# Designing a minibinder for an immunoglobulin V-set protein

The target is an immunoglobulin V-set domain-containing protein from Prolemur simus.

Target sequence: MEPPSAPPHRGRVPWQGLLLTVSLVTFWNPPATAQLTMESVPPNAVEGKDVLLLIHNLPQDALGYNWYRGDKVDSSHRIVSYVTGTQVNTTGPAYSGRETIYPNGSLLFQNVTLNDAGHYTLHLIKADLQNEEVTGQFRVYRGSSTEILWASLLQPI

Starting binder: DEEIRRMIREIRRLARESKRMIEETAREKDKKEKERKKKEVYRMLRRLVRAYRRLLIYLLLRRGMEGLARAVLRDYRRTMAEYIHMVLQL

Structure prediction before any mutation:
């Protein structure tokens, strides 16, 4: 089965030029994307378990990004950096050894502690050199999954 | 041709200036001044990106320039990856 991406035309020669032109236009004029958002999975973390800060709608033209501990961009709180062109990550001053960054921008925390609770900010640079950022948070509980369920059921919406 | 050479010289000048500005910004210790310089870095990088864009478009509109266009695109990607890495550390 052939991929459907092959062009239907049998024209010679200019397809590479056309592909470069389309790539340049798309590169500097990317399609509109849905809003950048962050979701904690699970929403309520238990001490000693893993938490994924899942990123939705990372721009396809992102050149690189930083994760920060806290609700603002602060270089002293940088956890990790990622450059999309090289796929190289670099640890920062706030890196604890328990974080893993993924190409879609998501950040995994293994074996979370109570001190890991709080805000986290993703800051990214797009190909047009515009910036986007999103801040999210997760909470960490000492109790078992049963204790979290009880707390959730007893809390009003 | 002479127009292509002019565009390449401009790109090289902007790239050198951008790198120098990033390095200068990295050495800045005053937070307010560093933030001001970061804004200038982004402005310089936008100029650099525009210069690459102009050359690539010019080359793609001309017959027989695809090889050079591909080389310029590779240089763009390599340069931007290096400079974005540096900017992310600011």
């Amino acid at each position: 089965m052939e991929p459907p991406s092959a062009p239907p035309h049998r024209g010679r020669v200019p397809w590479q030029g056309l592909l470069l032109t389309v790539s340049l236009v798309t590169f500097w004029n990317p399609p509109a994307t849905a809003q950048l958002t962050m979701e904690s999975v699970p929403p309520n973390a238990v001490e000693g378990k893993d938490v994924l800060l899942l990123i939705h709608n990372l721009p396809q033209d992102a050149l690189g990004y930083n994760w920060y501990r806290g609700d603002k961009v602060d270089s002293s709180h940088r956890i990790v950096s990622y450059v999309t062109g090289t796929q190289v990550n670099t640890t920062g001053p706030a890196y604890s050894g328990r974080e893993t960054i993924y190409p879609n921008g998501s950040l995994l925390f293994q074996n979370v502690t109570l001190n890991d609770a709080g805000h986290y900010t993703l800051h990214l640079i797009k190909a047009d050199l515009q910036n986007e950022e999103v801040t999210g948070q997760f909470r960490v509980y000492r109790g078992s999954s049963t204790e979290i369920l009880w707390a959730s059921l007893l809390q009003p919406i | 041709d002479e127009e292509i050479r002019r565009m390449i010289r401009e790109i090289r000048r902007l790239a050198r200036e951008s790198k120098r500005m990033i390095e200068e910004t990295a050495r800045e210790k005053d937070k307010k001044e560093k933030e001001r310089k970061k804004k200038e870095v982004y402005r310089m990088l936008r100029r650099l990106v525009r210069a690459y864009r102009r050359l690539l478009i010019y080359l793609l509109l001309r017959r027989g320039m695809e090889g050079l266009a591909r080389a310029v695109l590779r240089d763009y990607r390599r340069t931007m990856a290096e400079y974005i890495h540096m900017v992310l550390q600011l």

All structures and binding effects here are computed, and confirming them would take experiments.

## Helix 2 and the end of helix 3

Candidate 1 carries p.Arg46Met and p.Ala69Ile. Relative to the template (the best design so far, here the starting binder), these swaps make the predicted interaction weaker. Binder Arg46, in helix 2, lies against target Leu129 and hydrogen-bonds to its backbone. Methionine keeps the packing and also reaches target Trp28 and Asp128, but cannot donate that bond, and the pose shifts. Binder position 69 has no stable contact either way, although an indirect effect is possible.

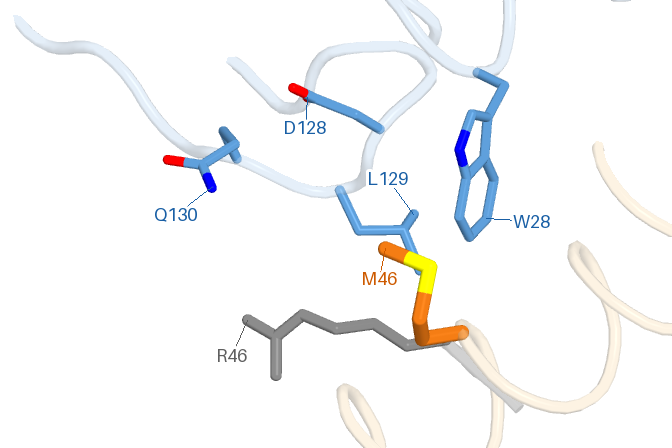
The p.Arg46Met swap, with the old side chain gray, the new one orange, and target Trp28, Asp128, Leu129 and Gln130 blue. Throughout, dashed lines are the polar contacts of just the one model drawn; the description keeps to bonds found in a majority of the models.

For predicted binding, candidate 2, with p.Leu88Glu and p.Leu90Arg, is highly detrimental. Binder Leu88, late in helix 3, nestles among target Gly64, Tyr65, Asn66, Ser81 and Ile125, and its backbone hydrogen-bonds to Asn66. Binder Leu90 only grazes target Ser75. The variant cannot be placed reliably, but burying a charge at position 88 is a plausible cost.

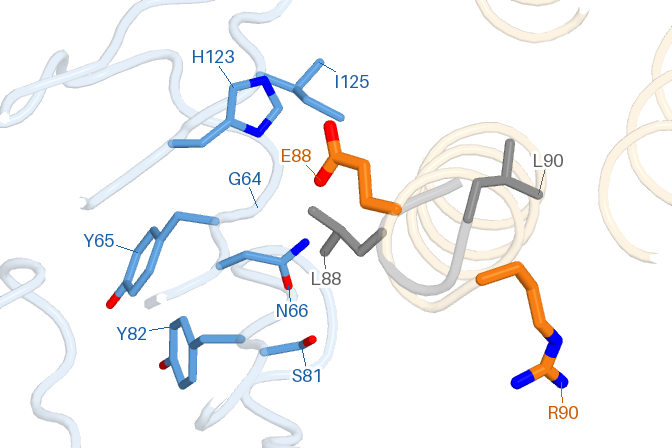
The p.Leu88Glu and p.Leu90Arg variant laid onto the template's pose, with target Gly64, Tyr65, Asn66, Ser81 and Ile125.

## Helix 3 and the target's strands

After p.Arg63Glu, p.Arg70Met and p.Ala81Asn in candidate 3, the predicted affinity is higher. Binder Ala81 only brushes target Val83 and Thr86, whereas the longer asparagine rests against both and against Gly85. Binder Glu63, in a loop, gains a faint contact with target His9, while position 70 has no stable partner before or after. The fuller packing may help, but no swap can be credited alone. All three enter the template.

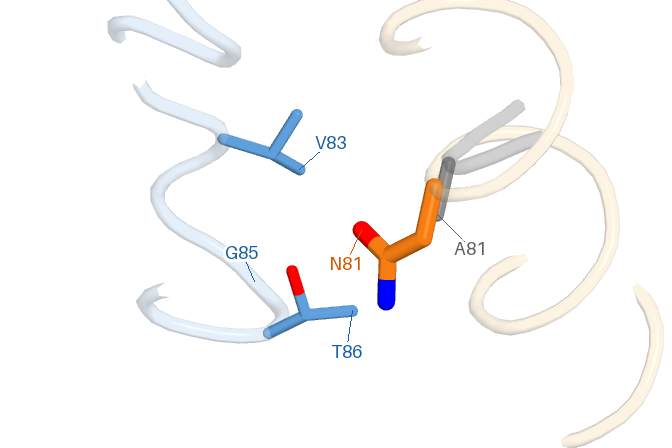
The p.Ala81Asn swap beside target Val83, Gly85 and Thr86.

In candidate 4, with p.Glu66Ser, p.Leu88Met and p.Gln89Asn, modelled recognition of the target is far poorer than in the template. Binder Glu66 has no lasting contact to lose, but Leu88 sits against the target's strands and Gln89 hydrogen-bonds to target Arg78. No reliable pose emerges, so we can only suspect that methionine fits poorly or that asparagine is too short.

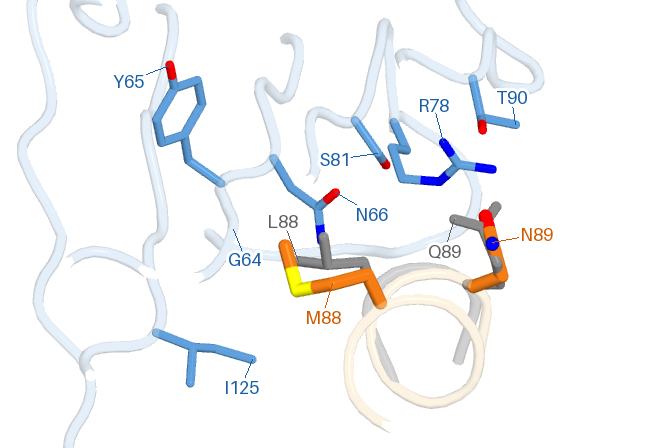
The p.Leu88Met and p.Gln89Asn swaps with target Tyr65, Asn66, Arg78 and Ser81.

All told, candidate 5, with p.Leu88Ser and p.Gln89Trp, is expected to bind much more weakly. Its placement is also uncertain. Serine offers little of leucine's nonpolar surface, and tryptophan lacks the side-chain oxygen with which glutamine can accept a bond from target Arg78.

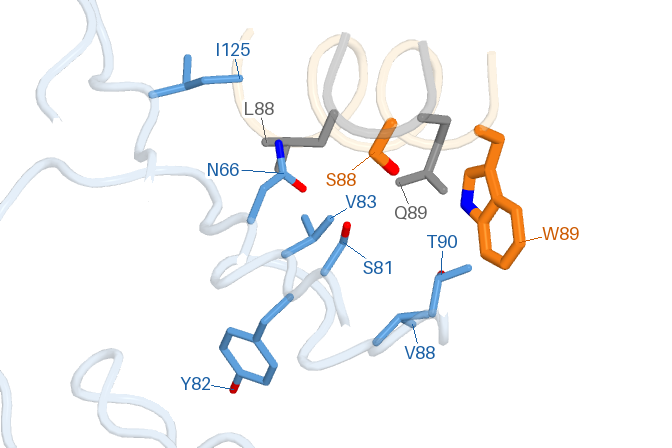
The p.Leu88Ser and p.Gln89Trp swaps with target Asn66, Ser81, Val83 and Thr90.

Relative to the template, p.Leu56Met, p.Glu66Tyr and p.Leu88Phe in candidate 6 make the computed interaction far weaker. In the template, binder Leu56 leans on target Trp28; the variant gives no trustworthy pose for comparison. Phenylalanine may be too bulky for the site beside target Tyr65. Leu88 is replaced in all four unplaced candidates, suggesting that its shape matters, though it is never changed alone.

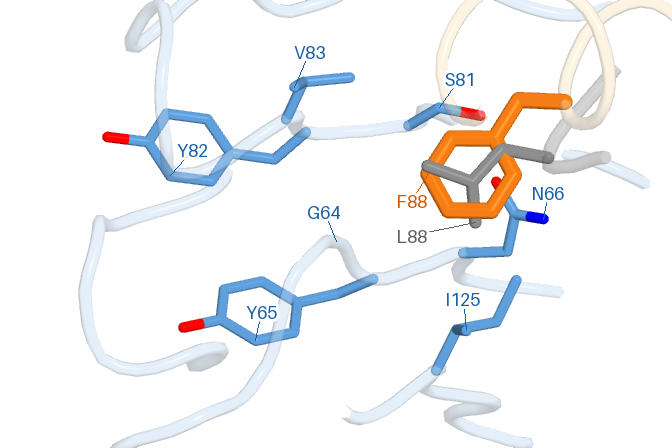
The p.Leu88Phe swap among target Gly64, Tyr65, Asn66, Ser81 and Ile125.

## The patch around target Leu129

For predicted binding, candidate 7, with p.Tyr42Gln, p.Gln89Ile and p.Leu90Gly, is strongly detrimental. Binder Tyr42, in helix 2, covers target Ile125, Leu129 and Asn131; glutamine trades that packing for a hydrogen bond to the Leu129 backbone. Binder Ile89 meets target Thr90 but gives up the bond to Arg78, and binder Leu88 loses target Ser81. Any of these losses could contribute. Binder position 90 still skims target Ser75.

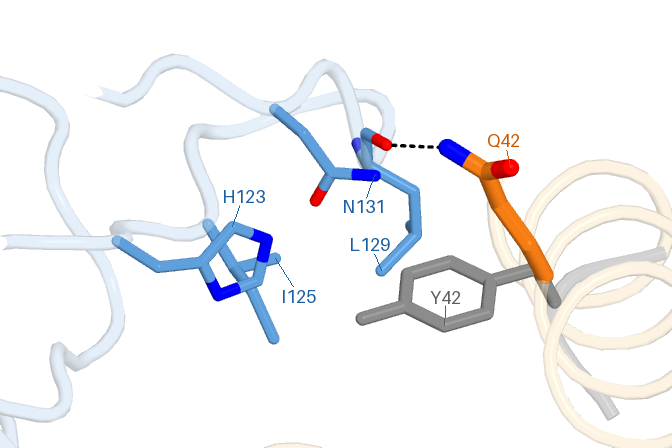
The p.Tyr42Gln swap facing target His123, Ile125, Leu129 and Asn131.

## The rim of the interface

After p.Arg77Lys in candidate 8, the predicted affinity is about the same. Neither side chain engages the target steadily from this helix 3 position, and both are positive, so little change is reasonable. The template keeps Arg77.

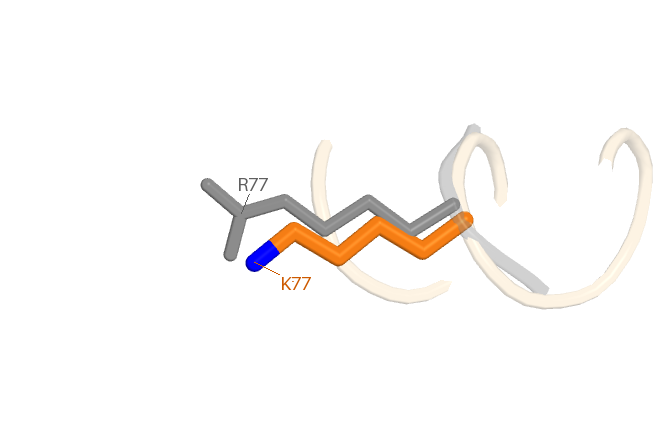
The p.Arg77Lys swap, with no target residue near enough to draw.

In candidate 9, the p.Leu61Glu variant, modelled recognition is improved over the template. Binder Leu61, in helix 2, just reaches target Thr21, and glutamate makes no stable contact. Elsewhere, binder Leu56 now meets target Leu24, and binder Met70 meets target Leu20. A water-loving side chain here may let nearby residues settle against the target's helix. Glu61 is carried forward.

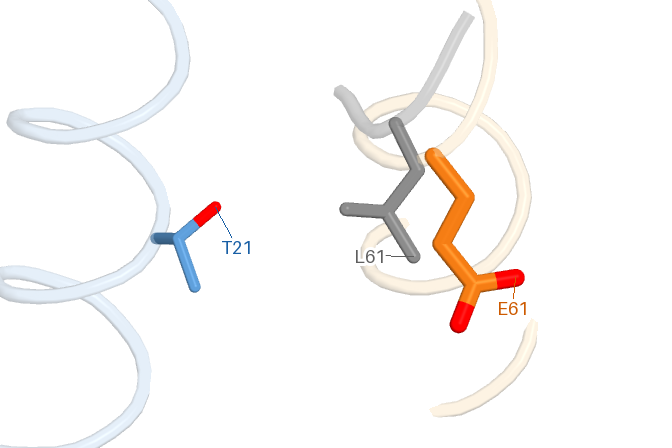
The p.Leu61Glu swap near target Thr21.

All told, candidate 10, with p.Met70Trp, p.Met80Asn and p.His85Asn, is predicted to bind far more weakly. Binder Trp70 keeps target Leu20 and adds Leu19 and a hydrogen bond to the Gln16 backbone. Binder Asn85 rests on target Val83, and binder Leu88 gains target Ile125. However, binder position 80 loses its faint touch on target Leu129, and the bond from binder Gln89 to target Arg78 disappears. These losses may outweigh the gains, but the contacts do not settle the cause.

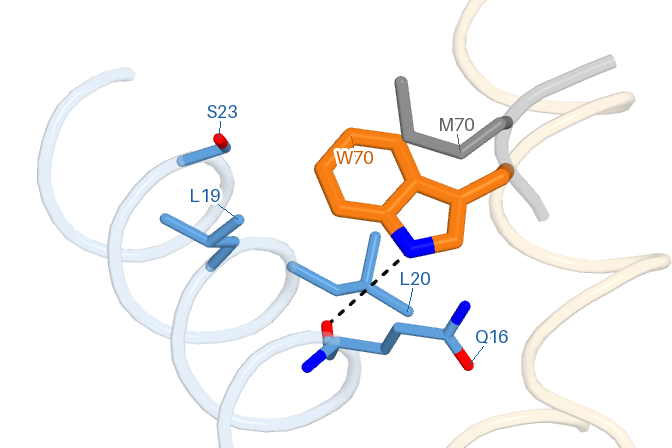
The p.Met70Trp swap beside target Gln16, Leu19, Leu20 and Ser23.

Relative to the template, p.Glu63Arg and p.Asn81Ala in candidate 11 make the predicted interaction neither clearly stronger nor weaker. Binder position 63 has no stable partner either way, and alanine gives up most of the contact with target Val83, Gly85 and Thr86. Undoing these two swaps from candidate 3 costs little, which hints that Met70 matters more, although Glu61 is now present too. The template retains Glu63 and Asn81.

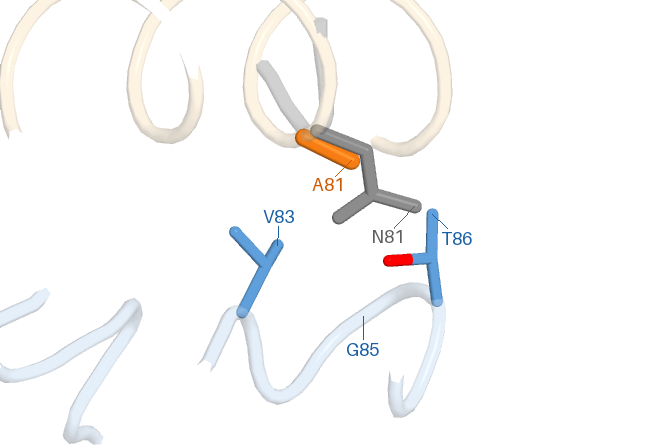
The p.Asn81Ala swap beside target Val83, Gly85 and Thr86.

## Target Phe27, Trp28 and Leu129

For computed binding, candidate 12, with p.Tyr42Phe, p.Leu45Phe and p.Tyr76Glu, is very detrimental. Both new phenylalanines still meet target Leu129, though binder position 42 loses target Asn131. Binder Tyr76, in helix 3, lies against target Phe27 and Trp28, whereas glutamate holds neither. Binder Met70 also leaves target Leu20. Replacing a ring with a charge beside aromatic residues is a likely contributor.

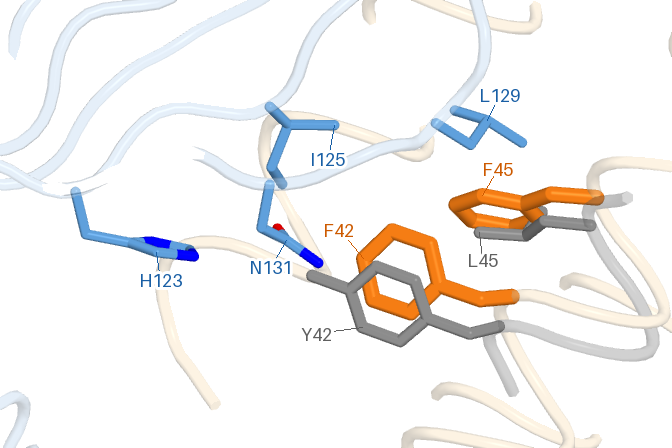
The p.Tyr42Phe and p.Leu45Phe swaps with target His123, Ile125, Leu129 and Asn131.

After p.Tyr42Arg, p.Arg46Glu and p.Tyr76Trp in candidate 13, the expected affinity is much lower. Binder Arg42 merely brushes target Leu129 and Gln130, in place of tyrosine's broad packing. Binder Glu46 stays against target Leu129 but loses the bond to its backbone. Since binder Trp76 retains target Phe27 and Trp28, suspicion falls mainly on the helix 2 swaps.

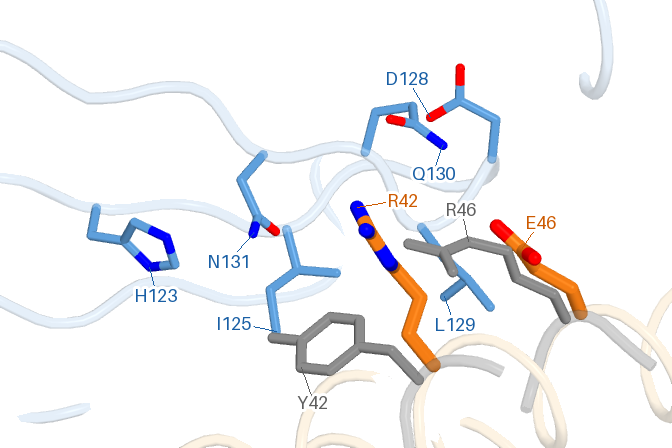
The p.Tyr42Arg and p.Arg46Glu swaps with target Ile125, Leu129, Gln130 and Asn131.

In candidate 14, the p.Tyr76Phe variant, predicted recognition is roughly equal to the template's. Either ring lies against target Phe27 and Trp28, so the hydroxyl appears dispensable. The template keeps Tyr76.

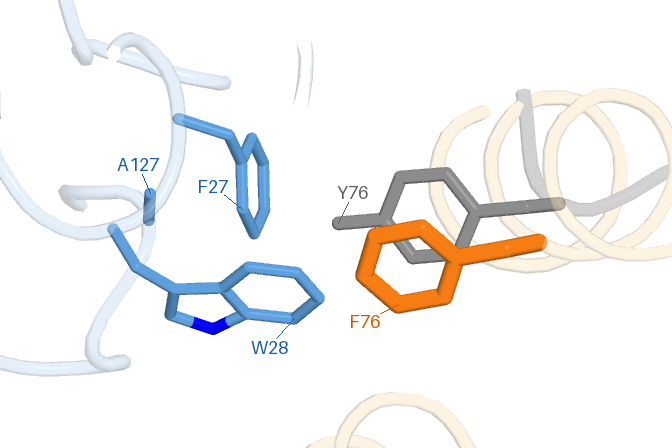
The p.Tyr76Phe swap beside target Phe27, Trp28 and Ala127.

All told, candidate 15, with p.Val49Met, is predicted to bind more weakly. Binder Val49 contacts target Trp28, whereas methionine meets target Leu129, which binder Leu45 then loses. The longer chain may crowd its helix 2 neighbour. A new salt bridge from binder Lys31 to target Asp74 apparently does not compensate.

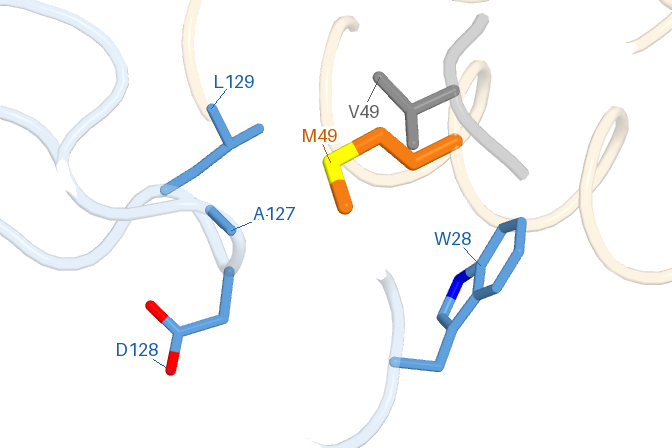
The p.Val49Met swap among target Trp28, Ala127, Asp128 and Leu129.

## Target Leu20 and Val83

Relative to the template, p.Leu60Ala and p.His85Ala in candidate 16 make the predicted interaction stronger. Binder Ala60 keeps target Leu20 but releases Leu24, and binder Met70 loses target Leu20. Binder His85 grazes target Val83 and Thr90, and alanine only Val83. Meanwhile, binder Gln89 gains a hydrogen bond to target Ser81. Smaller side chains may allow better seating, though neither swap is isolated. Both are kept.

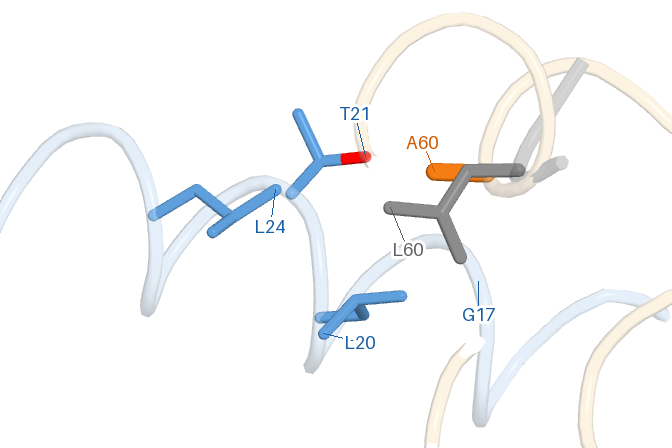
The p.Leu60Ala swap facing target Gly17, Leu20, Thr21 and Leu24.

## The whole interface

Candidate 16 is the best design overall, with a confidently modelled interface and far better predicted binding than the start. It carries p.Leu60Ala, p.Leu61Glu, p.Arg63Glu, p.Arg70Met, p.Ala81Asn and p.His85Ala.

Final binder: DEEIRRMIREIRRLARESKRMIEETAREKDKKEKERKKKEVYRMLRRLVRAYRRLLIYLAEREGMEGLAMAVLRDYRRTMNEYIAMVLQL

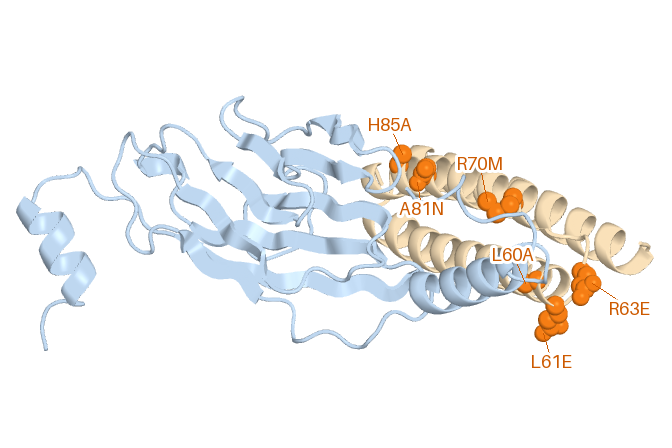
The final complex, with the target pale blue, the binder pale orange, and side chains that differ from the start as orange spheres.

On binder helix 2, the predictions favor Tyr42, Leu45, Arg46 and a compact Val49 around target Leu129, with binder Arg53 on target Trp28. Binder Leu56 and Ala60 present nonpolar surface to target Leu24 and Leu20, and glutamate suits the neighbouring binder position 61 better than leucine.

On helix 3, they favor tyrosine or phenylalanine at 76 against target Phe27 and Trp28, the branched, nonpolar binder Ile84 and Leu88 against the strands, and glutamine at 89 to bond with target Arg78 and Ser81. Alanines at binder positions 60 and 85 are favored as a pair, while 63, 77 and 81 tolerate the alternatives tried.

The predictions argue against methionine at binder position 49. Less specifically, because the swaps come in groups, they discourage replacing binder Leu88, removing the rings at 42 or 76, or giving up the hydrogen-bonding groups at 46 and 89.